The target is a cyclophilin TM1367-like domain-containing protein from Pseudomonas, and the sequence used here may be just one domain of it. The site is a largely hydrophobic surface built from β-strands, neighbouring loops and a short stretch of helix. The binder is a nanobody, numbered sequentially along its chain rather than by an antibody scheme. All structures and binding effects described here are computed, and none is measured.

Target sequence: MLVHISINEVRLLGGASEFNAISRAIRKCQVGAVIRLPLEIQRCNYGAFEVRCTTGFAGVGVQGDTVFIAYPESLRRTLPPYFSMPLETQSGSQFFLSAWQMDDLRVLLGDSLTMVLDVGEQR

Starting nanobody: QVQLQESGGGLVQAGGSLRLSCAASGRTSSLEIMGWFRQAPGKEREFVATIRLSDGSAYYTDSVKGRFTISRDNAKNTVYLQMNSLKPDDTAVYYCAAADFVFFNYGREEQYGYWGQGTQVTVSS

Backbone model:
Amino acid sequence: MLVHISINEVRLLGGASEFNAISRAIRKCQVGAVIRLPLEIQRCNYGAFEVRCTTGFAGVGVQGDTVFIAYPESLRRTLPPYFSMPLETQSGSQFFLSAWQMDDLRVLLGDSLTMVLDVGEQR
Amino acid sequence: QVQLQESGGGLVQAGGSLRLSCAASGRTSSLEIMGWFRQAPGKEREFVATIRLSDGSAYYTDSVKGRFTISRDNAKNTVYLQMNSLKPDDTAVYYCAAADFVFFNYGREEQYGYWGQGTQVTVSS
């Protein structure tokens, strides 16, 4: 799995199974839990993607070489559907997550950040 | 544990300049971002400027762009706010803030886990 970051965009490149794993991790995460998924650091400058369950704050950010989603436990059931997809989802499919389209995402993304789930070949 | 200490506040005439400093101490090697917020009497605290410690990228609220410059000295664990062309509306308590991570929405107070006690800046007309 890869991460590319630009001014108002965080792009995750991975297979459908990896995005479904993120969805499951969000649902299972309890306060203080951190679920870590490896990234291909030589291809994207980041070594891990983390799902962090918090007591009250939400956001997408970076800490060292780790990109993370932080969310309060109250969103544990709200966020997973945004990351789940059919296993047969075609390579090249892109899913745009933004507060403009999905008000539930405003707590995580704010008014300007877009997260893109970019479905690619698993290599 | 990180402790932040502001300095450089004071009284200045409109059109004048001040330079604020914020020195960080304690476990500073984990810090990713430092910045400034301000609170005028009777108003909510607002974002002013922030700087990423790794690469020096700076972000400003619109009302200070072109007048204020944030900078860093990583060797001293210190950030500076150079405030030029000061206006009475810039009168506030200025707070230094820091975090060991960066949200991609830089103006959010919730990002910053460490805060200084504040330094008063008063701009007379």

In the starting model, the nanobody's CDR3 runs along the target strand from G59 to Q63, forming backbone hydrogen bonds and presenting the side chains of F101, F103 and F104. Each step makes one mutation in the parent, the best design up to that point.

## Step 1: F104→Y

The binder's F104 lies against target I5, V10, V60, G61, V62 and L113, and its backbone hydrogen-bonds to that of V60. Tyrosine is expected to reduce affinity, so the parent stays. The variant has no reliable pose, but a hydroxyl plausibly fits poorly among these nonpolar side chains.

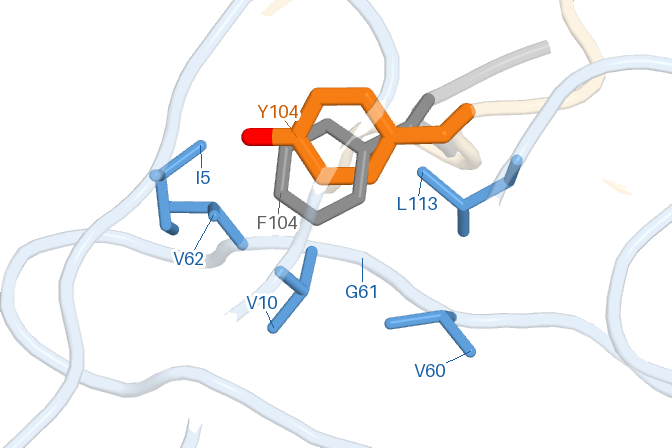
F104→Y near target I5, V10, V60, V62 and L113, with the old side chain gray, the new one orange and target residues blue. Each close-up shows one of several predicted models, with close polar atoms joined by dashes; only those that persist from model to model count as bonds in the text.

## Step 2: F103→W

The binder's F103 rests on target F57, A58, G59 and F68. With tryptophan, the nanobody is predicted to bind more weakly, and the mutation is dropped. Its placement is uncertain, though the indole may be too bulky to lie this close to the strand.

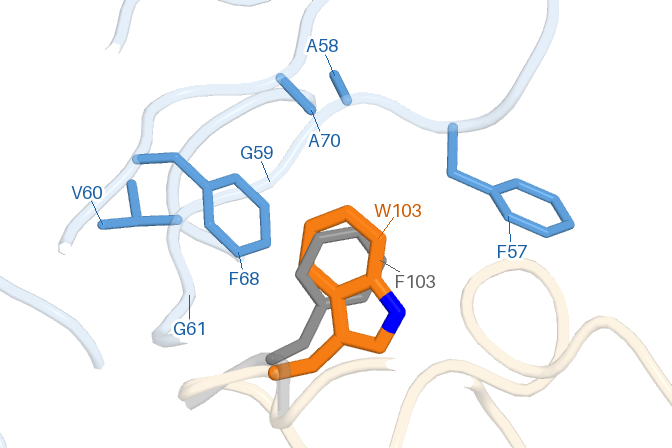
F103→W beside target F57, A58, G59 and F68.

## Step 3: D100→I

D100 in CDR3 hydrogen-bonds to target Q63 through its backbone. Isoleucine is expected to reduce affinity and is not kept. No dependable pose emerges. Since the original contact does not use the side chain, aspartate may matter indirectly, by supporting the loop's shape.

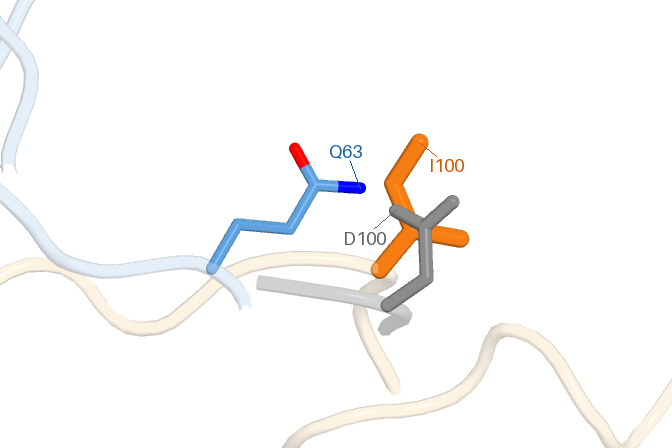
D100→I next to target Q63.

## Step 4: F101→L

The ring of binder F101 packs against target Q63 and F68. The leucine variant is predicted to bind more weakly, leaving the parent in place. Its contacts cannot be read with confidence, but leucine probably lacks the flat face that suits packing on an amide and another ring.

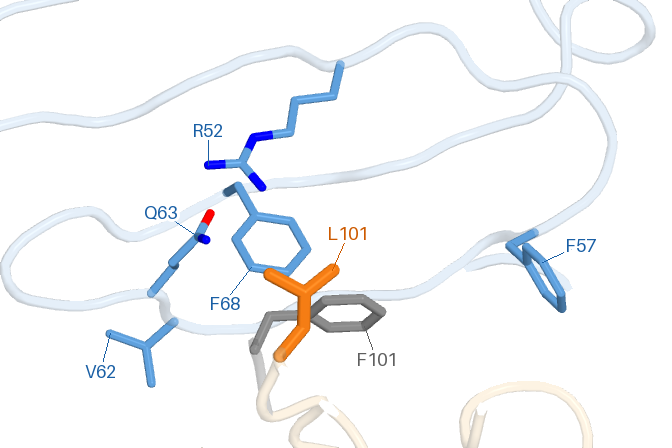
F101→L with target R52, F57, V62, Q63 and F68.

## Step 5: D100→P

Proline now replaces binder D100, whose backbone bonds to target Q63. This mutation is expected to reduce affinity and is discarded. The model settles on no clear pose. Proline removes the backbone NH and restricts the chain, so, like isoleucine, it may disturb the local geometry.

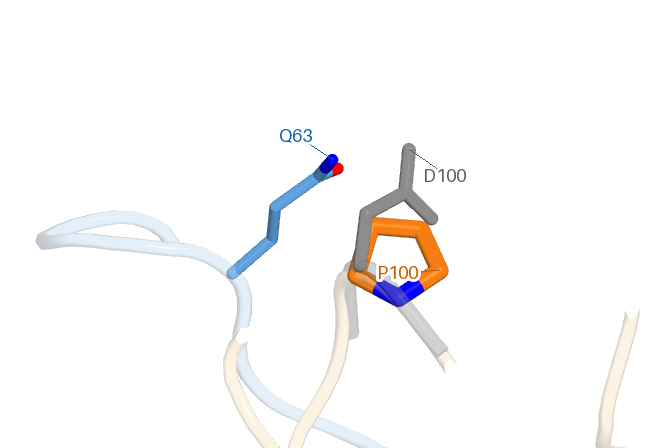
D100→P laid onto the parent's pose, near target Q63.

## Step 6: V102→N

The binder's V102 pairs backbone to backbone with target V62. Asparagine is predicted to make the nanobody bind more weakly, so valine stays. Although the variant's pose is unresolved, a likely explanation is that β-branched valine favors the extended shape needed for strand pairing more than asparagine does.

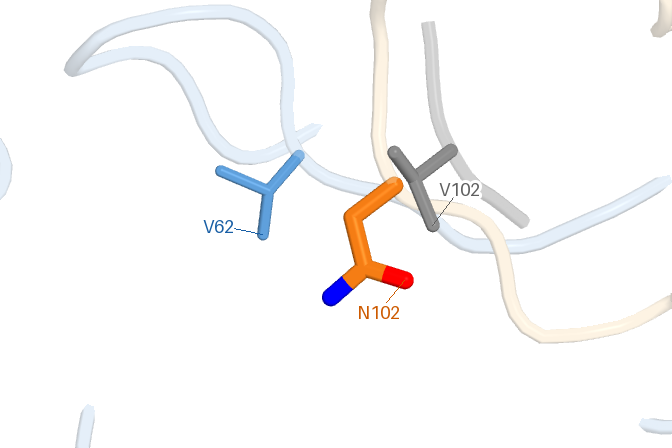
V102→N opposite target V62.

## Step 7: F103→L

Leucine replaces the binder ring that covers target F57, A58, G59 and F68. The mutation is expected to enhance affinity, and the variant becomes the parent. L103 keeps G59 and F68 but no longer packs on F57 or A58 in this model. Together with the tryptophan result, this suggests a tight space where fit matters more than contact area.

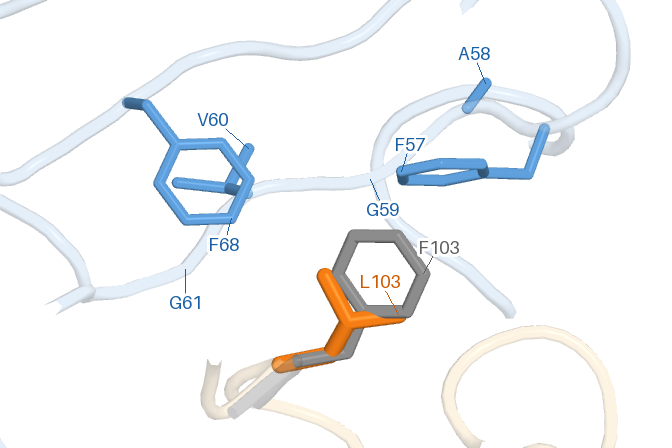
F103→L among target F57, A58, G59 and F68.

## Step 8: F104→V

Valine shortens the binder side chain that reaches target I5, V10, V60, G61, V62 and L113. The variant is predicted to bind much more weakly and is set aside. It cannot be placed reliably, but valine is probably too small to fill the hydrophobic space that phenylalanine occupies.

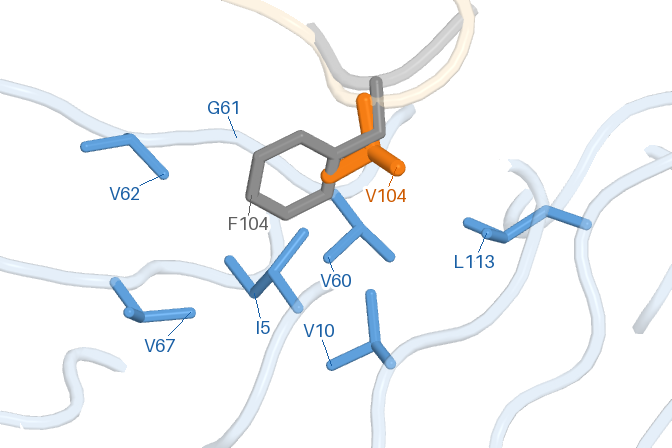
F104→V with target I5, V10, V60, V62 and L113.

## Step 9: F101→W

In the current parent, binder F101 touches target F57 as well as Q63 and F68. Tryptophan is expected to reduce affinity and is not adopted. The pose is uncertain, yet the result suggests that an aromatic ring must also be the appropriate size here.

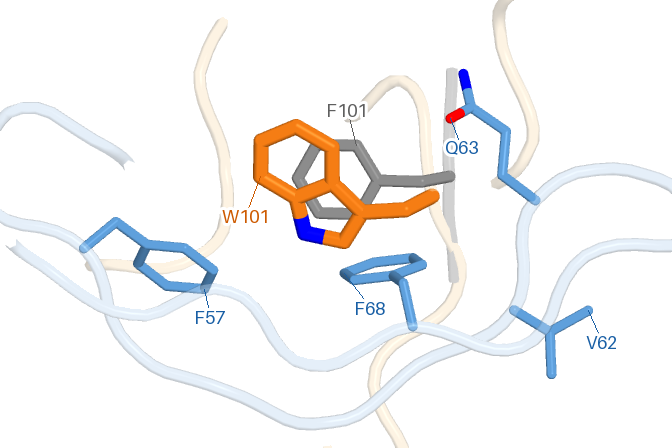
F101→W near target F57, Q63 and F68.

## Step 10: F101→L

Leucine is tried at binder position 101 again, now alongside L103, replacing the ring that meets target F57, Q63 and F68. The design is predicted to bind more weakly, so F101 remains. This time the pose is interpretable: L101 retains Q63 and F68 but loses F57. Phenylalanine appears to span this patch better.

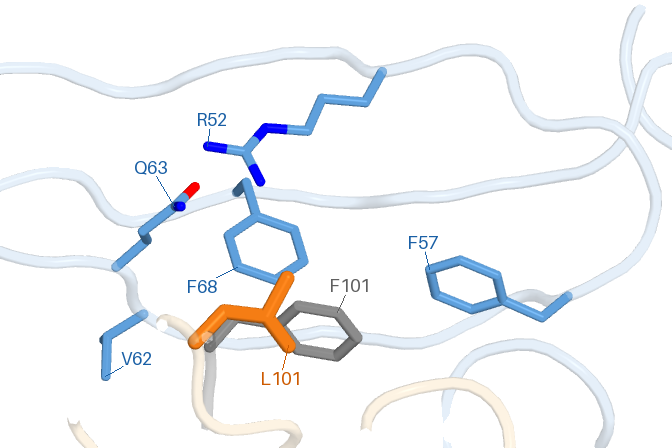
F101→L in the L103 background, with target R52, F57, V62, Q63 and F68.

## Step 11: R52→F

The binder's R52, in CDR2, only grazes target V62. Phenylalanine is expected to reduce affinity sharply, and arginine is retained. The variant yields no trustworthy pose, and such a light contact does not explain so large an effect. Arginine might help support the nanobody's own loops.

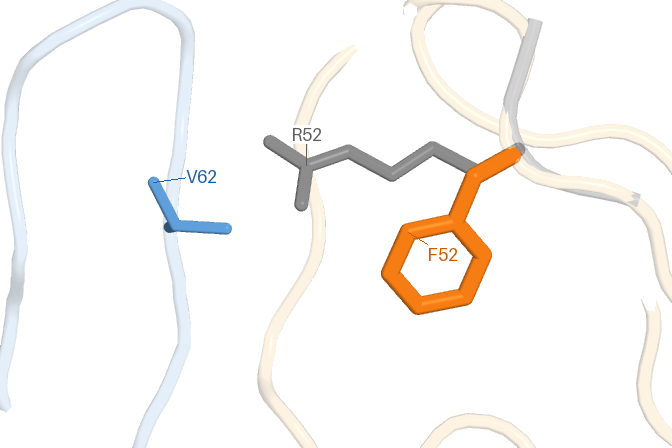
Binder R52→F laid onto the parent's pose, near target V62.

## Step 12: E110→D

E110 in CDR3 leans on target F57. With aspartate, predicted affinity is essentially unchanged, and the parent stands. The shorter side chain only brushes F57, while binder E32 in CDR1 picks up packing on target Q63. Either the F57 contact contributes little or the two changes offset each other.

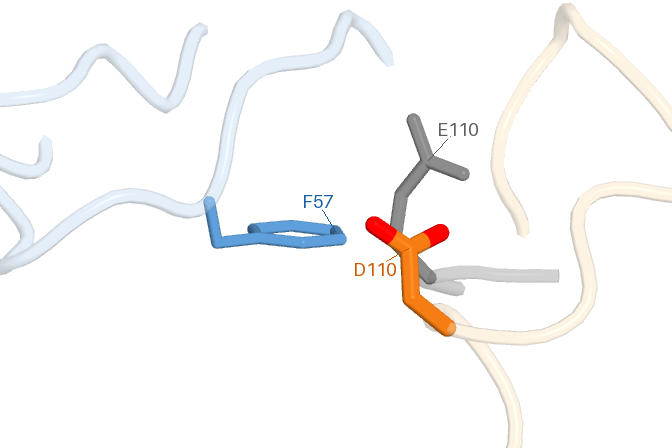
Binder E110→D beside target F57.

## Step 13: N105→P

N105 in CDR3 makes only faint contact with target G110 and D111. The proline variant is predicted to bind more tightly and takes over as parent. P105 lightly touches target L109, S112 and L113 instead. Elsewhere, binder E32 gains packing on Q63, while F104 stops packing on V10 and V60, and E110 loses F57. These shifts do not clearly explain the gain, which may come from proline stiffening the loop in a suitable shape.

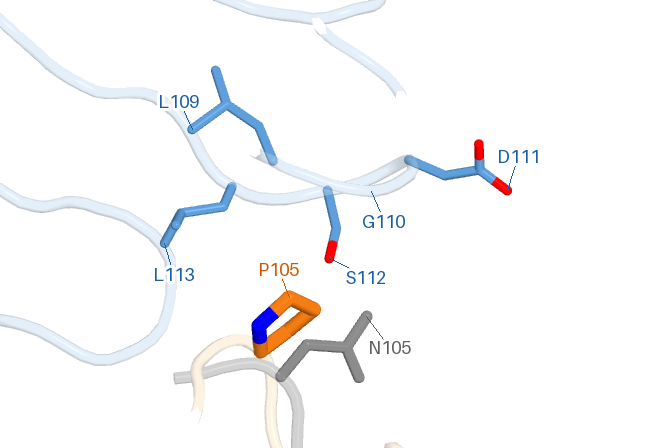
N105→P next to target L109, G110, D111, S112 and L113.

## Step 14: Q111→G

The binder's Q111, in CDR3, has no persistent contact with the target. Glycine is expected to enhance affinity and is carried forward. G111 makes no steady contact either, but binder R108 gains hydrogen bonds to the backbones of target V107 and L108, and binder E110 returns to F57. Glycine's flexibility probably lets the loop bring these neighbours into position.

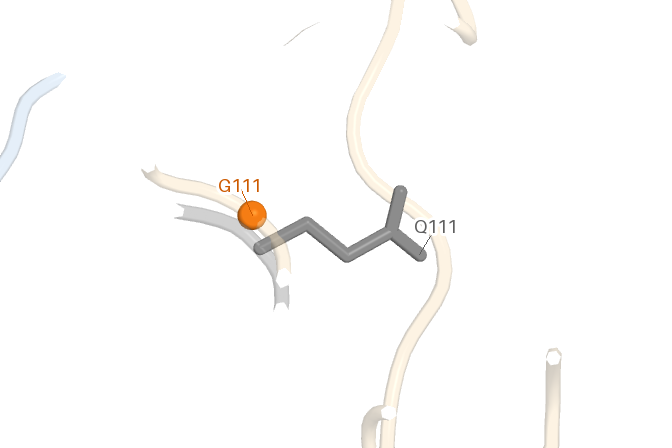
Binder Q111→G, with no target residue close enough to be drawn.

## Step 15: F101→H

Histidine replaces the binder's F101 ring on target F57, Q63 and F68. This variant is predicted to bind far more weakly, so the parent is unchanged. H101 still meets Q63 and F68, but both it and binder E110 lose F57. A smaller, more polar ring seems a poor match for this aromatic patch.

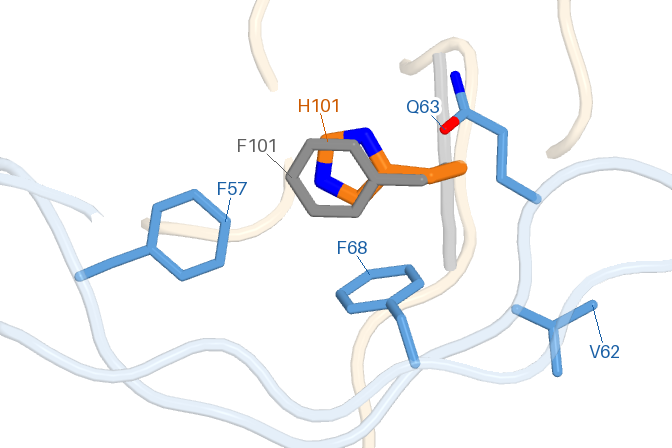
F101→H with target F57, Q63 and F68.

## Step 16: A99→G

A99, near the start of CDR3, makes no lasting target contact. With glycine, the nanobody is predicted to bind more tightly, and this variant becomes the parent. G99 also stays clear of the target, so contacts offer no explanation. Removing the methyl group may ease strain just before the segment that pairs with the target strand.

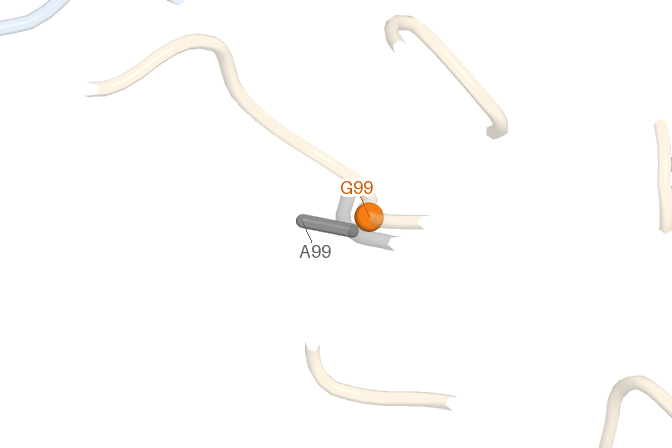
Binder A99→G, with no target residue near enough to show.

## Step 17: F104→V

Valine is tested in the updated loop, where binder F104 packs on target I5, G61, V62 and L113 and bonds to the V60 backbone. It is expected to reduce affinity greatly and is not kept. V104 preserves I5, L113 and the backbone bond but loses G61 and V62. Binder V102 also stops packing on V62, and R108 loses its bonds to V107 and L108. Underfilling this space apparently loosens other parts of the loop as well.

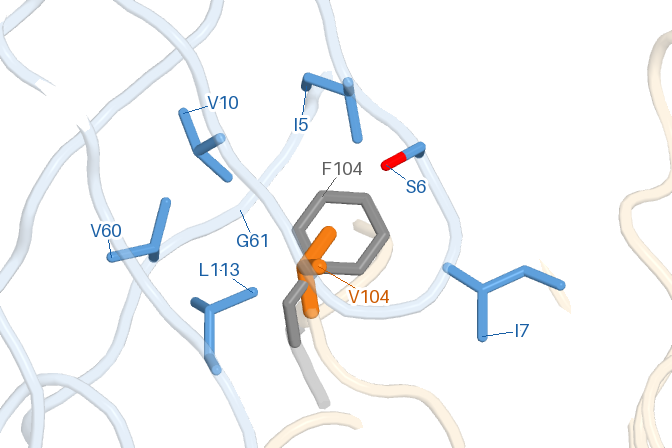
F104→V with target I5, V10, V60, G61 and L113.

## The resulting design

The best design is the one from step 16, carrying A99→G, F103→L, N105→P and Q111→G. It is predicted to bind much more tightly than the starting nanobody, and its interface is modelled with confidence.

Final nanobody: QVQLQESGGGLVQAGGSLRLSCAASGRTSSLEIMGWFRQAPGKEREFVATIRLSDGSAYYTDSVKGRFTISRDNAKNTVYLQMNSLKPDDTAVYYCAAGDFVLFPYGREEGYGYWGQGTQVTVSS

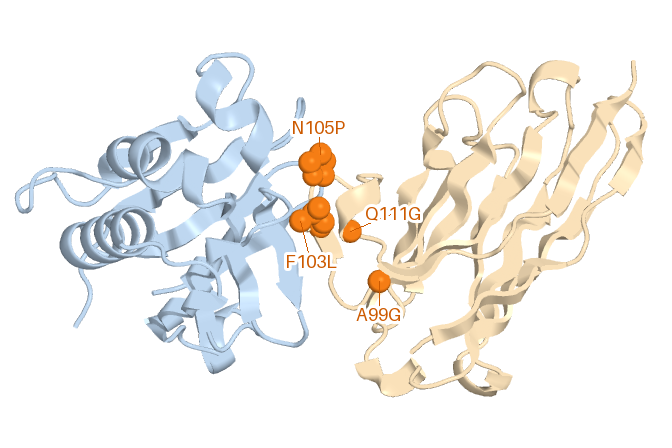
The final complex, with the target pale blue, the binder pale orange and side chains that differ from the start as orange spheres.

The predictions favor a CDR3 that pairs with the target strand, with the backbones of binder D100, V102 and F104 bonding to target Q63, V62 and V60, respectively. Aspartate is preferred to isoleucine or proline at 100, and valine to asparagine at 102.

Along that segment, the predictions favor hydrophobic side chains of particular sizes. Position 104 prefers phenylalanine against target I5, G61, V62 and L113, over both tyrosine and the much smaller valine. Position 101 prefers phenylalanine across F57, Q63 and F68, over leucine, tryptophan and especially histidine. Position 103 does best with the more compact leucine, which meets F57, G59 and F68 in the final model, and worst with tryptophan.

Around this core, binder R108 bonds to the backbones of target A58, V107 and L108, E32 engages Q63 and G64, and Y59 packs on I7, although none of these binder positions is varied. Binder position 110 accepts either glutamate or aspartate, whereas binder R52 is best kept over phenylalanine despite its slight contact. The predictions also reward residues that probably shape the loop: glycine at 99 and 111, and proline at 105. They disfavor extra bulk or polarity at 101 and 104, enlarging 103, and shrinking the ring at 104.